Designing a minibinder for the 3-isopropylmalate dehydratase small subunit

The target is the small subunit of 3-isopropylmalate dehydratase, a leucine biosynthesis enzyme, from Pseudomonadota. Its sequence: MDPFIRIEGRAYPLGRPNIDTDTIIAAKWLKTISRKGLGKAAFETVRSEPGNVFNDPRFKDAPIIIAGENFGCGSSREHAAWAMIDMGIRVIIAPSFSDIFAGNAFRNGILTVTLSEDQVNCLLRAAEQQPITVDLETCTIATPSDWYRFEIEPFRQDCLLKGFDEIAITLELDVTIAVYEAQRELDTPWIFRKVI

The site is a largely helical surface mixing nonpolar and charged side chains. The starting binder is a helical protein of 83 residues: GKYKKLEKKLKKKADEIVEFFRENPEYYKKPEVRKLISYYENGFATMIREMPDDSEENLRWLVMAYAYYIIKFEELLDKLQSQ

Folding the sequences together gives this model.
Amino acid sequence: MDPFIRIEGRAYPLGRPNIDTDTIIAAKWLKTISRKGLGKAAFETVRSEPGNVFNDPRFKDAPIIIAGENFGCGSSREHAAWAMIDMGIRVIIAPSFSDIFAGNAFRNGILTVTLSEDQVNCLLRAAEQQPITVDLETCTIATPSDWYRFEIEPFRQDCLLKGFDEIAITLELDVTIAVYEAQRELDTPWIFRKVI
Amino acid sequence: GKYKKLEKKLKKKADEIVEFFRENPEYYKKPEVRKLISYYENGFATMIREMPDDSEENLRWLVMAYAYYIIKFEELLDKLQSQ
């Protein structure tokens, strides 16, 4: 998972509530072994609709989706997060997310941002005309005319900013040493004390 | 495995630090202390909803989050004691 500090780009103004995981990636694609290519299949039924945002050249290769409430509802399949990553999505902005999807997104390096419905409606309108900047260090979303703060707890913020692998290496070193010392004390404590 | 014992040990340590802050009004009155405790407690409620089983992968995430917050709590305490 690649770390990021800020993303500037267009945002797909999807604006639709209750986008479930089947809408994100249809069940027929779940039997593919490869995560590569899931992005081409993402939102297949939405892409069949006239005037849909995913086929609109204004938003081609946008790294951001702005959705309605309860994004990622339905099944708990991680394939929805994989499809988002393969599609190039790094940020999803919505009034709410299903918990399982939010966890899958985070573990795959996607920032999920919760804003009020009024703020999301403002961003949907701005995204029609303008790029958006998402800054994870300052926890802000900006347009040329406005900006919003969002909340993220520090552990998640640092994992996304620095990349989970770097955080995991640092914490696992401390954790591995603590596990090793506890195990050695239980097995052969007198030997360990003498060596130290 | 190895993460189950470690998760319990780190949880106990993190909870003990929170209890220490709550028992000492000179620290607990400070907004930055209450905010960090809130992130710790709300963050784990969220992680349990997001990762409801005790697979090794989920336990690893919990262990890393506990370790992270222990470090942050100790840094905050050091800062407050040096003022």

All structures and binding outcomes here are computed, and none comes from an experiment. Each variant makes substitutions in the binder and is compared with the reference, the best design so far.

What does Leu6→Met/Arg60→Phe do?

Result: Predicted affinity is about the same, and the reference stays. In helix 1, Met6 keeps target Val175 but loses Val179. In helix 4, Phe60 trades a salt bridge with target Glu172 for packing against Ala168, so that bridge appears dispensable.

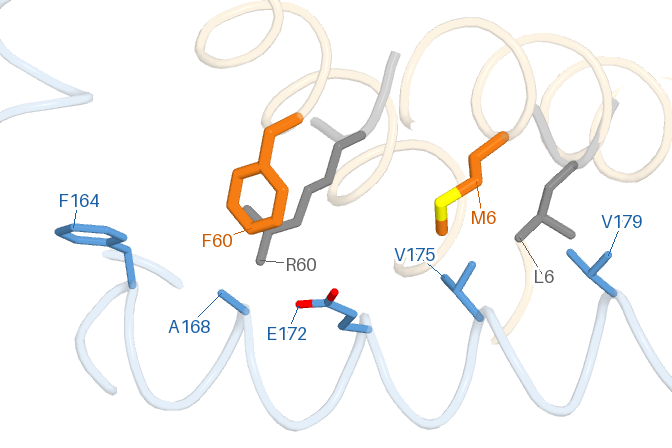
Leu6→Met/Arg60→Phe near target Ala168, Glu172 and Val175, with old side chains gray, new ones orange and target residues blue. Here and below, any dashes link polar atoms that lie close in one sampled model; the text goes by what most predictions agree on, which may be fewer bonds.

How does Met47→Asp/Tyr68→Phe fare?

Result: It is predicted to bind far more weakly and is dropped. Tyr68, in helix 4, hydrogen-bonds to target Asp158 and the Pro154 backbone, which phenylalanine cannot do. Asp47 puts a charge where methionine only grazed target Arg156. With no reliable pose for the variant, either could be responsible.

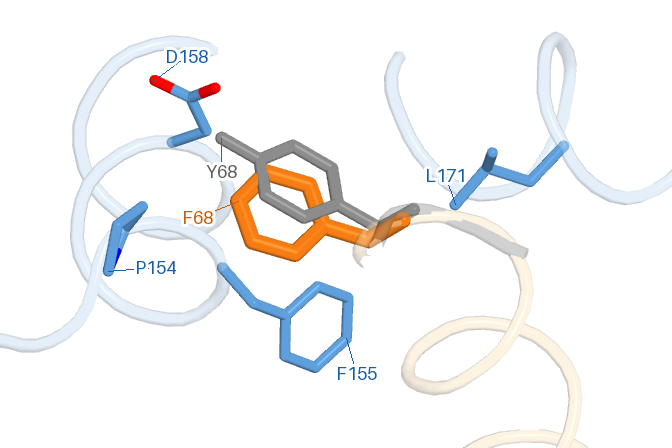
Tyr68→Phe laid onto the earlier design's pose, beside target Pro154, Phe155 and Asp158.

What follows from Leu6→Val/Ala65→Leu/Tyr68→Trp/Tyr69→Lys?

Result: Predicted affinity is much lower, so the reference stands. No dependable pose emerges. Binder positions 65, 68 and 69 all rest on target Phe155 in the reference, and reshaping them together may spoil that fit.

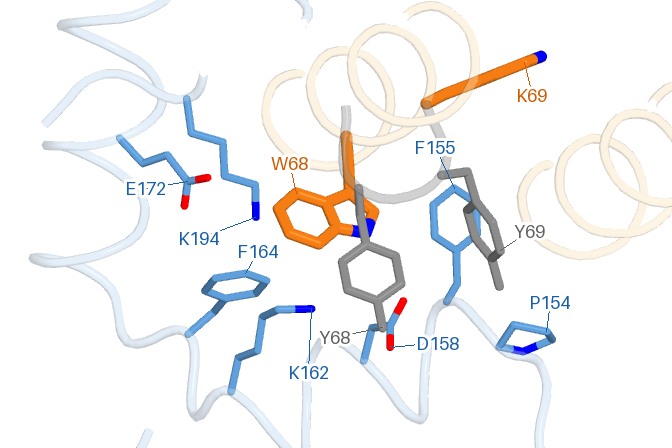
Tyr68→Trp and Tyr69→Lys near target Pro154, Phe155 and Asp158.

What is the effect of Arg49→Ile/Tyr69→Gly?

Result: The pair is predicted to impair binding severely and is discarded, its placement uncertain. Isoleucine cannot make the salt bridge from helix 3 to target Asp99. Glycine removes the tyrosine's hydrogen bond to target Glu153 and its packing on Phe155, and may also loosen helix 4.

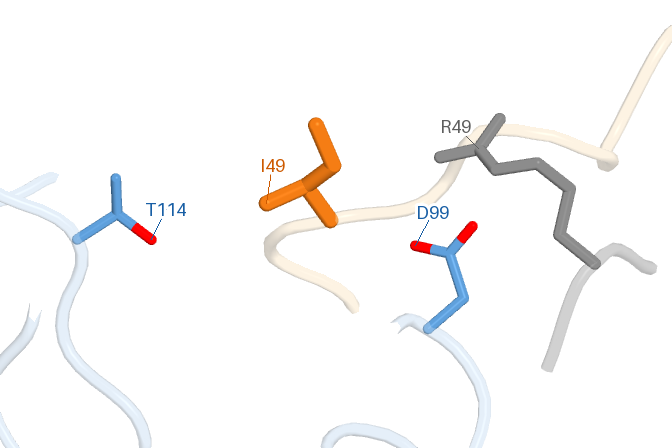
Arg49→Ile laid onto the earlier design's pose, near target Asp99.

What happens with Tyr39→Lys/Arg49→His?

Result: This is a far poorer predicted binder and is set aside. It has no trustworthy pose. In the reference, Tyr39 of helix 3 hydrogen-bonds to target Glu151 and lies against Glu153 and Pro154. Lysine lacks that flat ring, while short, mostly neutral histidine is probably a weak partner for target Asp99.

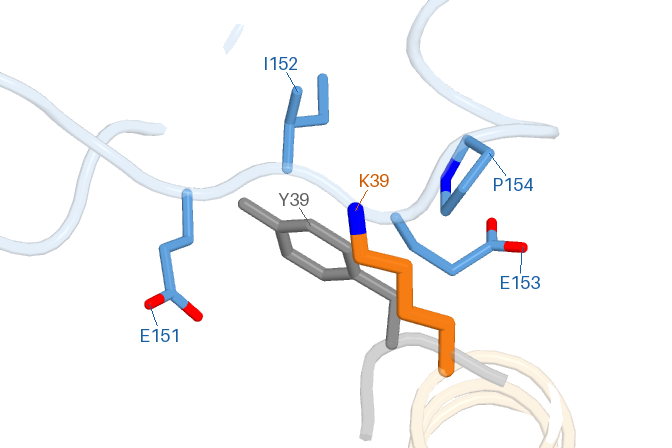
Tyr39→Lys beside target Glu151, Glu153 and Pro154.

How does Tyr39→His/Pro52→Phe/Tyr69→Phe/Ile71→Val compare?

Result: It is expected to reduce affinity and is not kept. Loop residue Phe52 adds target Ser76 to its Ile100 contact, and Val71 meets Asp174. However, replacing the tyrosines removes hydrogen bonds to target Glu151 and Glu153, and binder Tyr68 loses its bond to the Pro154 backbone. The new packing may not repay those losses.

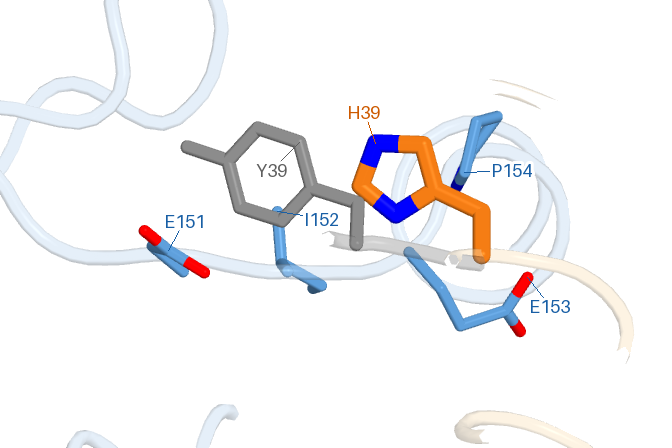
Tyr39→His beside target Glu151, Glu153 and Pro154.

What does Tyr3→Phe/Trp61→Phe do?

Result: Predicted binding is essentially unchanged, as is the reference. The pose shifts and Phe3 loses the hydrogen bond to target Glu172. Phe61, in helix 4, still touches target Phe106, Arg107, Phe155 and Phe164, suggesting that a smaller aromatic ring can serve here.

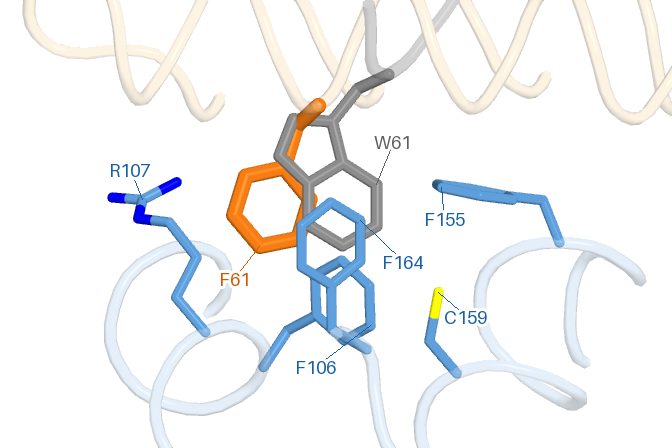
Trp61→Phe among target Phe106, Arg107, Phe155 and Phe164.

What comes of Glu7→Tyr/Tyr68→Trp?

Result: The variant is predicted to bind far more tightly and becomes the reference. Position 7 has no lasting target contact before or after. In a shifted pose, Trp68 keeps the packing on target Pro154, Phe155 and Asp158 and the hydrogen bond to Asp158, though not the backbone bond.

A broader ring that still donates a hydrogen bond plausibly suits this patch. Its contribution is not isolated, however, and the same tryptophan fared badly alongside substitutions at 6, 65 and 69.

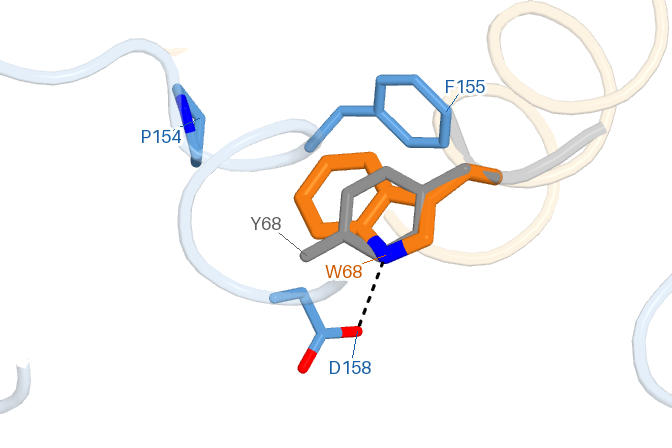
Tyr68→Trp near target Pro154, Phe155 and Asp158, with the old binder laid onto the new pose.

What is the effect of Pro31→Glu/Ala65→Phe/Ala67→Lys/Ile71→Val?

Result: Predicted affinity is higher, and all four substitutions carry forward. Phe65 offers target Phe155 a ring in place of a methyl group. Where alanine hardly reached the target, Lys67 lies along Leu173 and Ile177 and forms a salt bridge with Asp174. Val71 adds Leu173 and Ile177 to its contact with target Thr176, while Glu31 makes no stable contact. The pose also moves, so the credit cannot be divided.

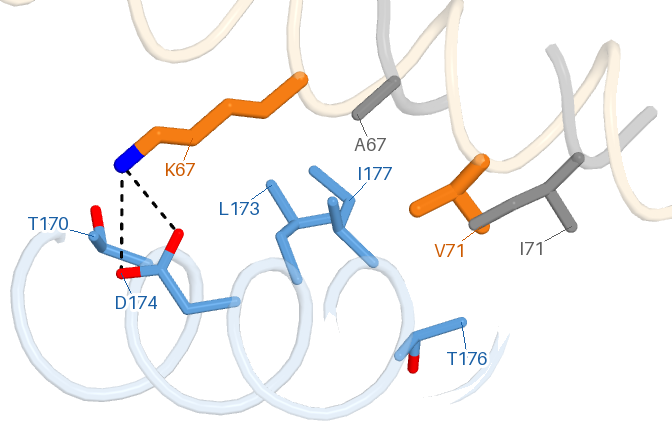
Ala67→Lys and Ile71→Val near target Leu173, Asp174, Thr176 and Ile177.

How does Arg22→Lys/Phe44→His fare?

Result: It is predicted to improve binding and becomes the reference. Neither position, in helices 1 and 3, touches the target consistently before or after, so direct contacts do not explain the gain. The binder resettles, bringing its Trp61 against target Met1 and its Met64 against Ala168 and Leu171, while its Glu57 loses both a salt bridge to target Arg107 and an unfavorable approach to Glu78.

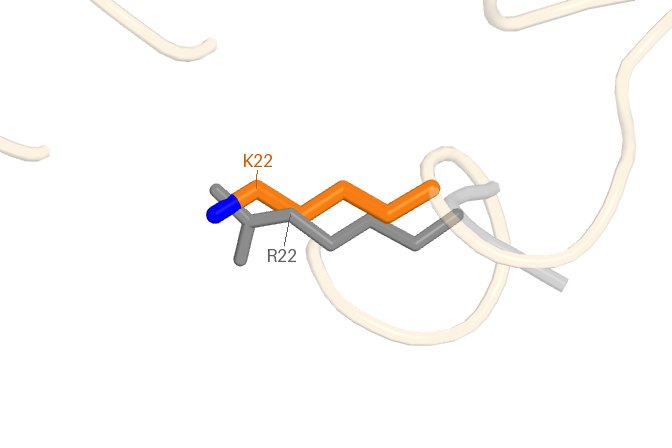
Arg22→Lys, with no target residue close enough to be drawn.

What happens with Leu6→Gly/Glu50→Ala/Phe65→Val/Lys67→Arg?

Result: The set is expected to reduce affinity sharply and is dropped. Glu50, in helix 3, packs against target Asp99, Ala102 and Gly103 and pairs with Arg156; alanine gives up all of this. Val65 still meets target Phe155, but Arg67 loses the lysine's current contact, Leu171, and Gly6 loses a marginal one. The missing glutamate is a plausible, unproven cause.

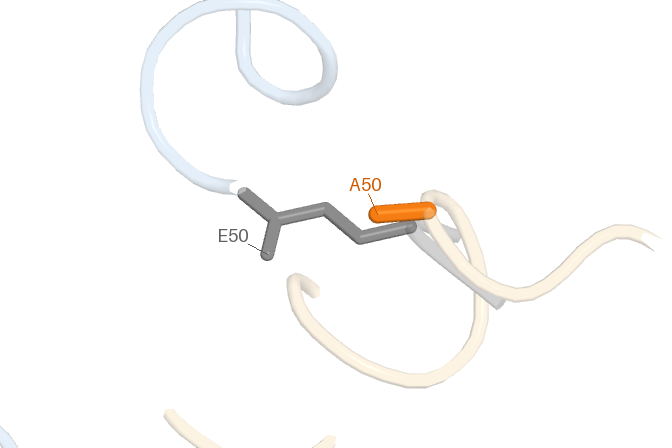
Glu50→Ala, with the old binder laid onto the new pose and no target residue close enough to be drawn.

What does Leu10→Trp/Phe20→Ala/Tyr69→Val/Asp78→Asn do?

Result: It is a much poorer predicted binder, and the reference holds. As the pose shifts, Trp10 meets target Ile177 instead of Val195, Ala20 offers Trp190 and Ile191 far less surface, and Val69 loses Glu153. Asn78, like the aspartate, only brushes the target. Removing the aromatic side chains may account for the decline.

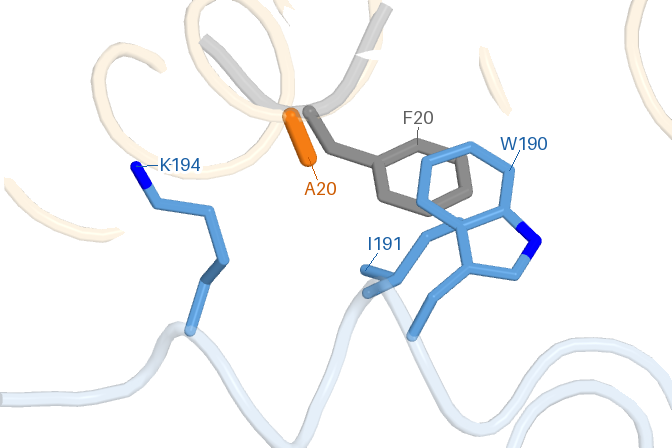
Phe20→Ala near target Trp190 and Ile191, with the old binder laid onto the new pose.

What follows from Lys13→Val/Phe20→Leu/Ile70→Asp/Leu77→Ala?

Result: The variant is predicted to bind much more weakly and is discarded. Val13 loses target Phe192, and Leu20 slides from Trp190 and Ile191 to Ile191 and Phe192. Positions 70 and 77 make no steady contact, but introducing a charge and trimming a leucine could disturb the binder's own packing.

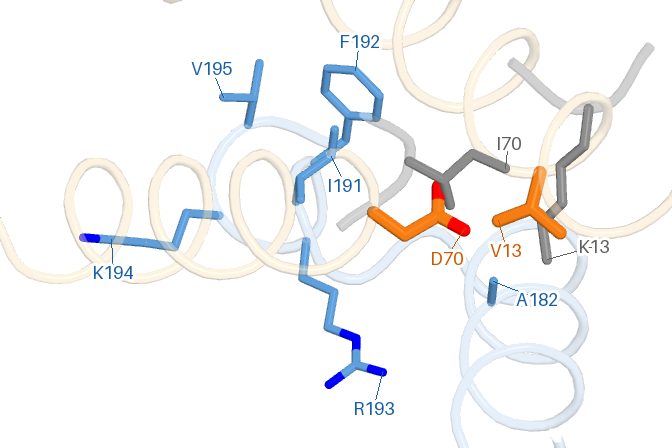
Lys13→Val and Ile70→Asp, with target Ile191, Phe192 and Val195.

How does Lys13→Tyr/Asp78→Gly compare?

Result: Predicted affinity barely moves, so the reference remains. In a shifted pose, Tyr13 rests on target Trp190 rather than Phe192, perhaps an even exchange of nonpolar surface. Gly78 gives up only a faint contact with target Tyr180.

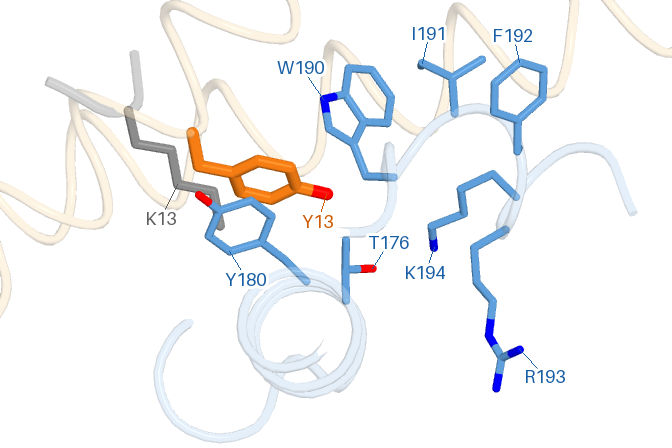
Lys13→Tyr near target Trp190 and Phe192.

What comes of Leu10→Phe/Arg49→Lys?

Result: Predicted binding is similar, and the reference is retained. Phe10 loses target Val195 at little apparent cost. Lys49 preserves the packing and salt bridge with target Asp99, suggesting that a long, positive side chain is what counts.

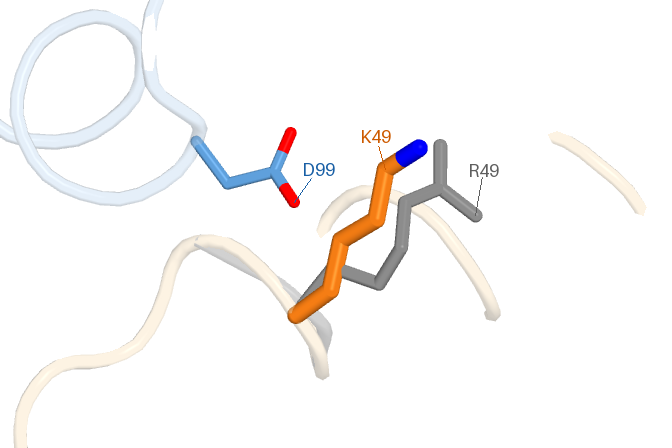
Arg49→Lys beside target Asp99.

The best design carries Glu7→Tyr/Arg22→Lys/Pro31→Glu/Phe44→His/Ala65→Phe/Ala67→Lys/Tyr68→Trp/Ile71→Val. It has a confidently modelled interface and is predicted to bind far more tightly than the start: GKYKKLYKKLKKKADEIVEFFKENPEYYKKEEVRKLISYYENGHATMIREMPDDSEENLRWLVMFYKWYIVKFEELLDKLQSQ

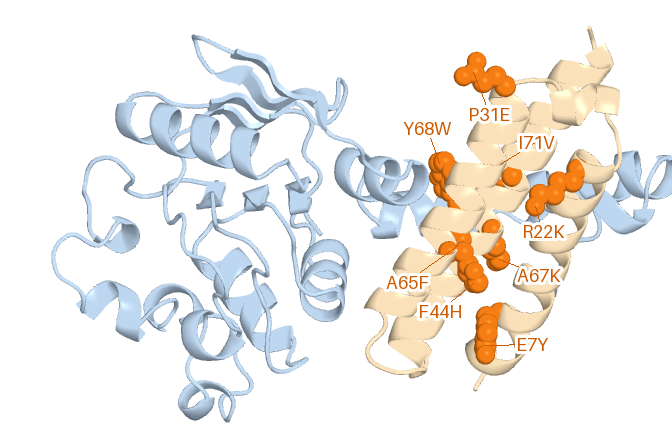
The whole final complex, with the target pale blue, the binder pale orange and side chains that differ from the start as orange spheres.

What does this target want from a binder?

The predictions favor large nonpolar side chains from helix 4 around target Phe155: tryptophan or phenylalanine at binder position 61, methionine at 64, phenylalanine at 65 and tryptophan at 68, which also hydrogen-bonds to target Asp158. Alongside them, binder Lys67 rests on target Leu171 and Tyr69 hydrogen-bonds to Glu153.

In helix 3, they favor arginine or lysine at 49 facing target Asp99, glutamate at 50 facing Arg156, and tyrosine at 39 against Pro154. In helix 1, they favor phenylalanine at 20 against target Trp190 and Ile191, and lysine or tyrosine at 13.

The predictions argue against breaking those helix 3 charge pairs, shrinking binder Phe20, replacing Tyr39 or Tyr69, or removing the hydrogen-bond donor at 68. Because every variant combines substitutions, each of these preferences is an inference.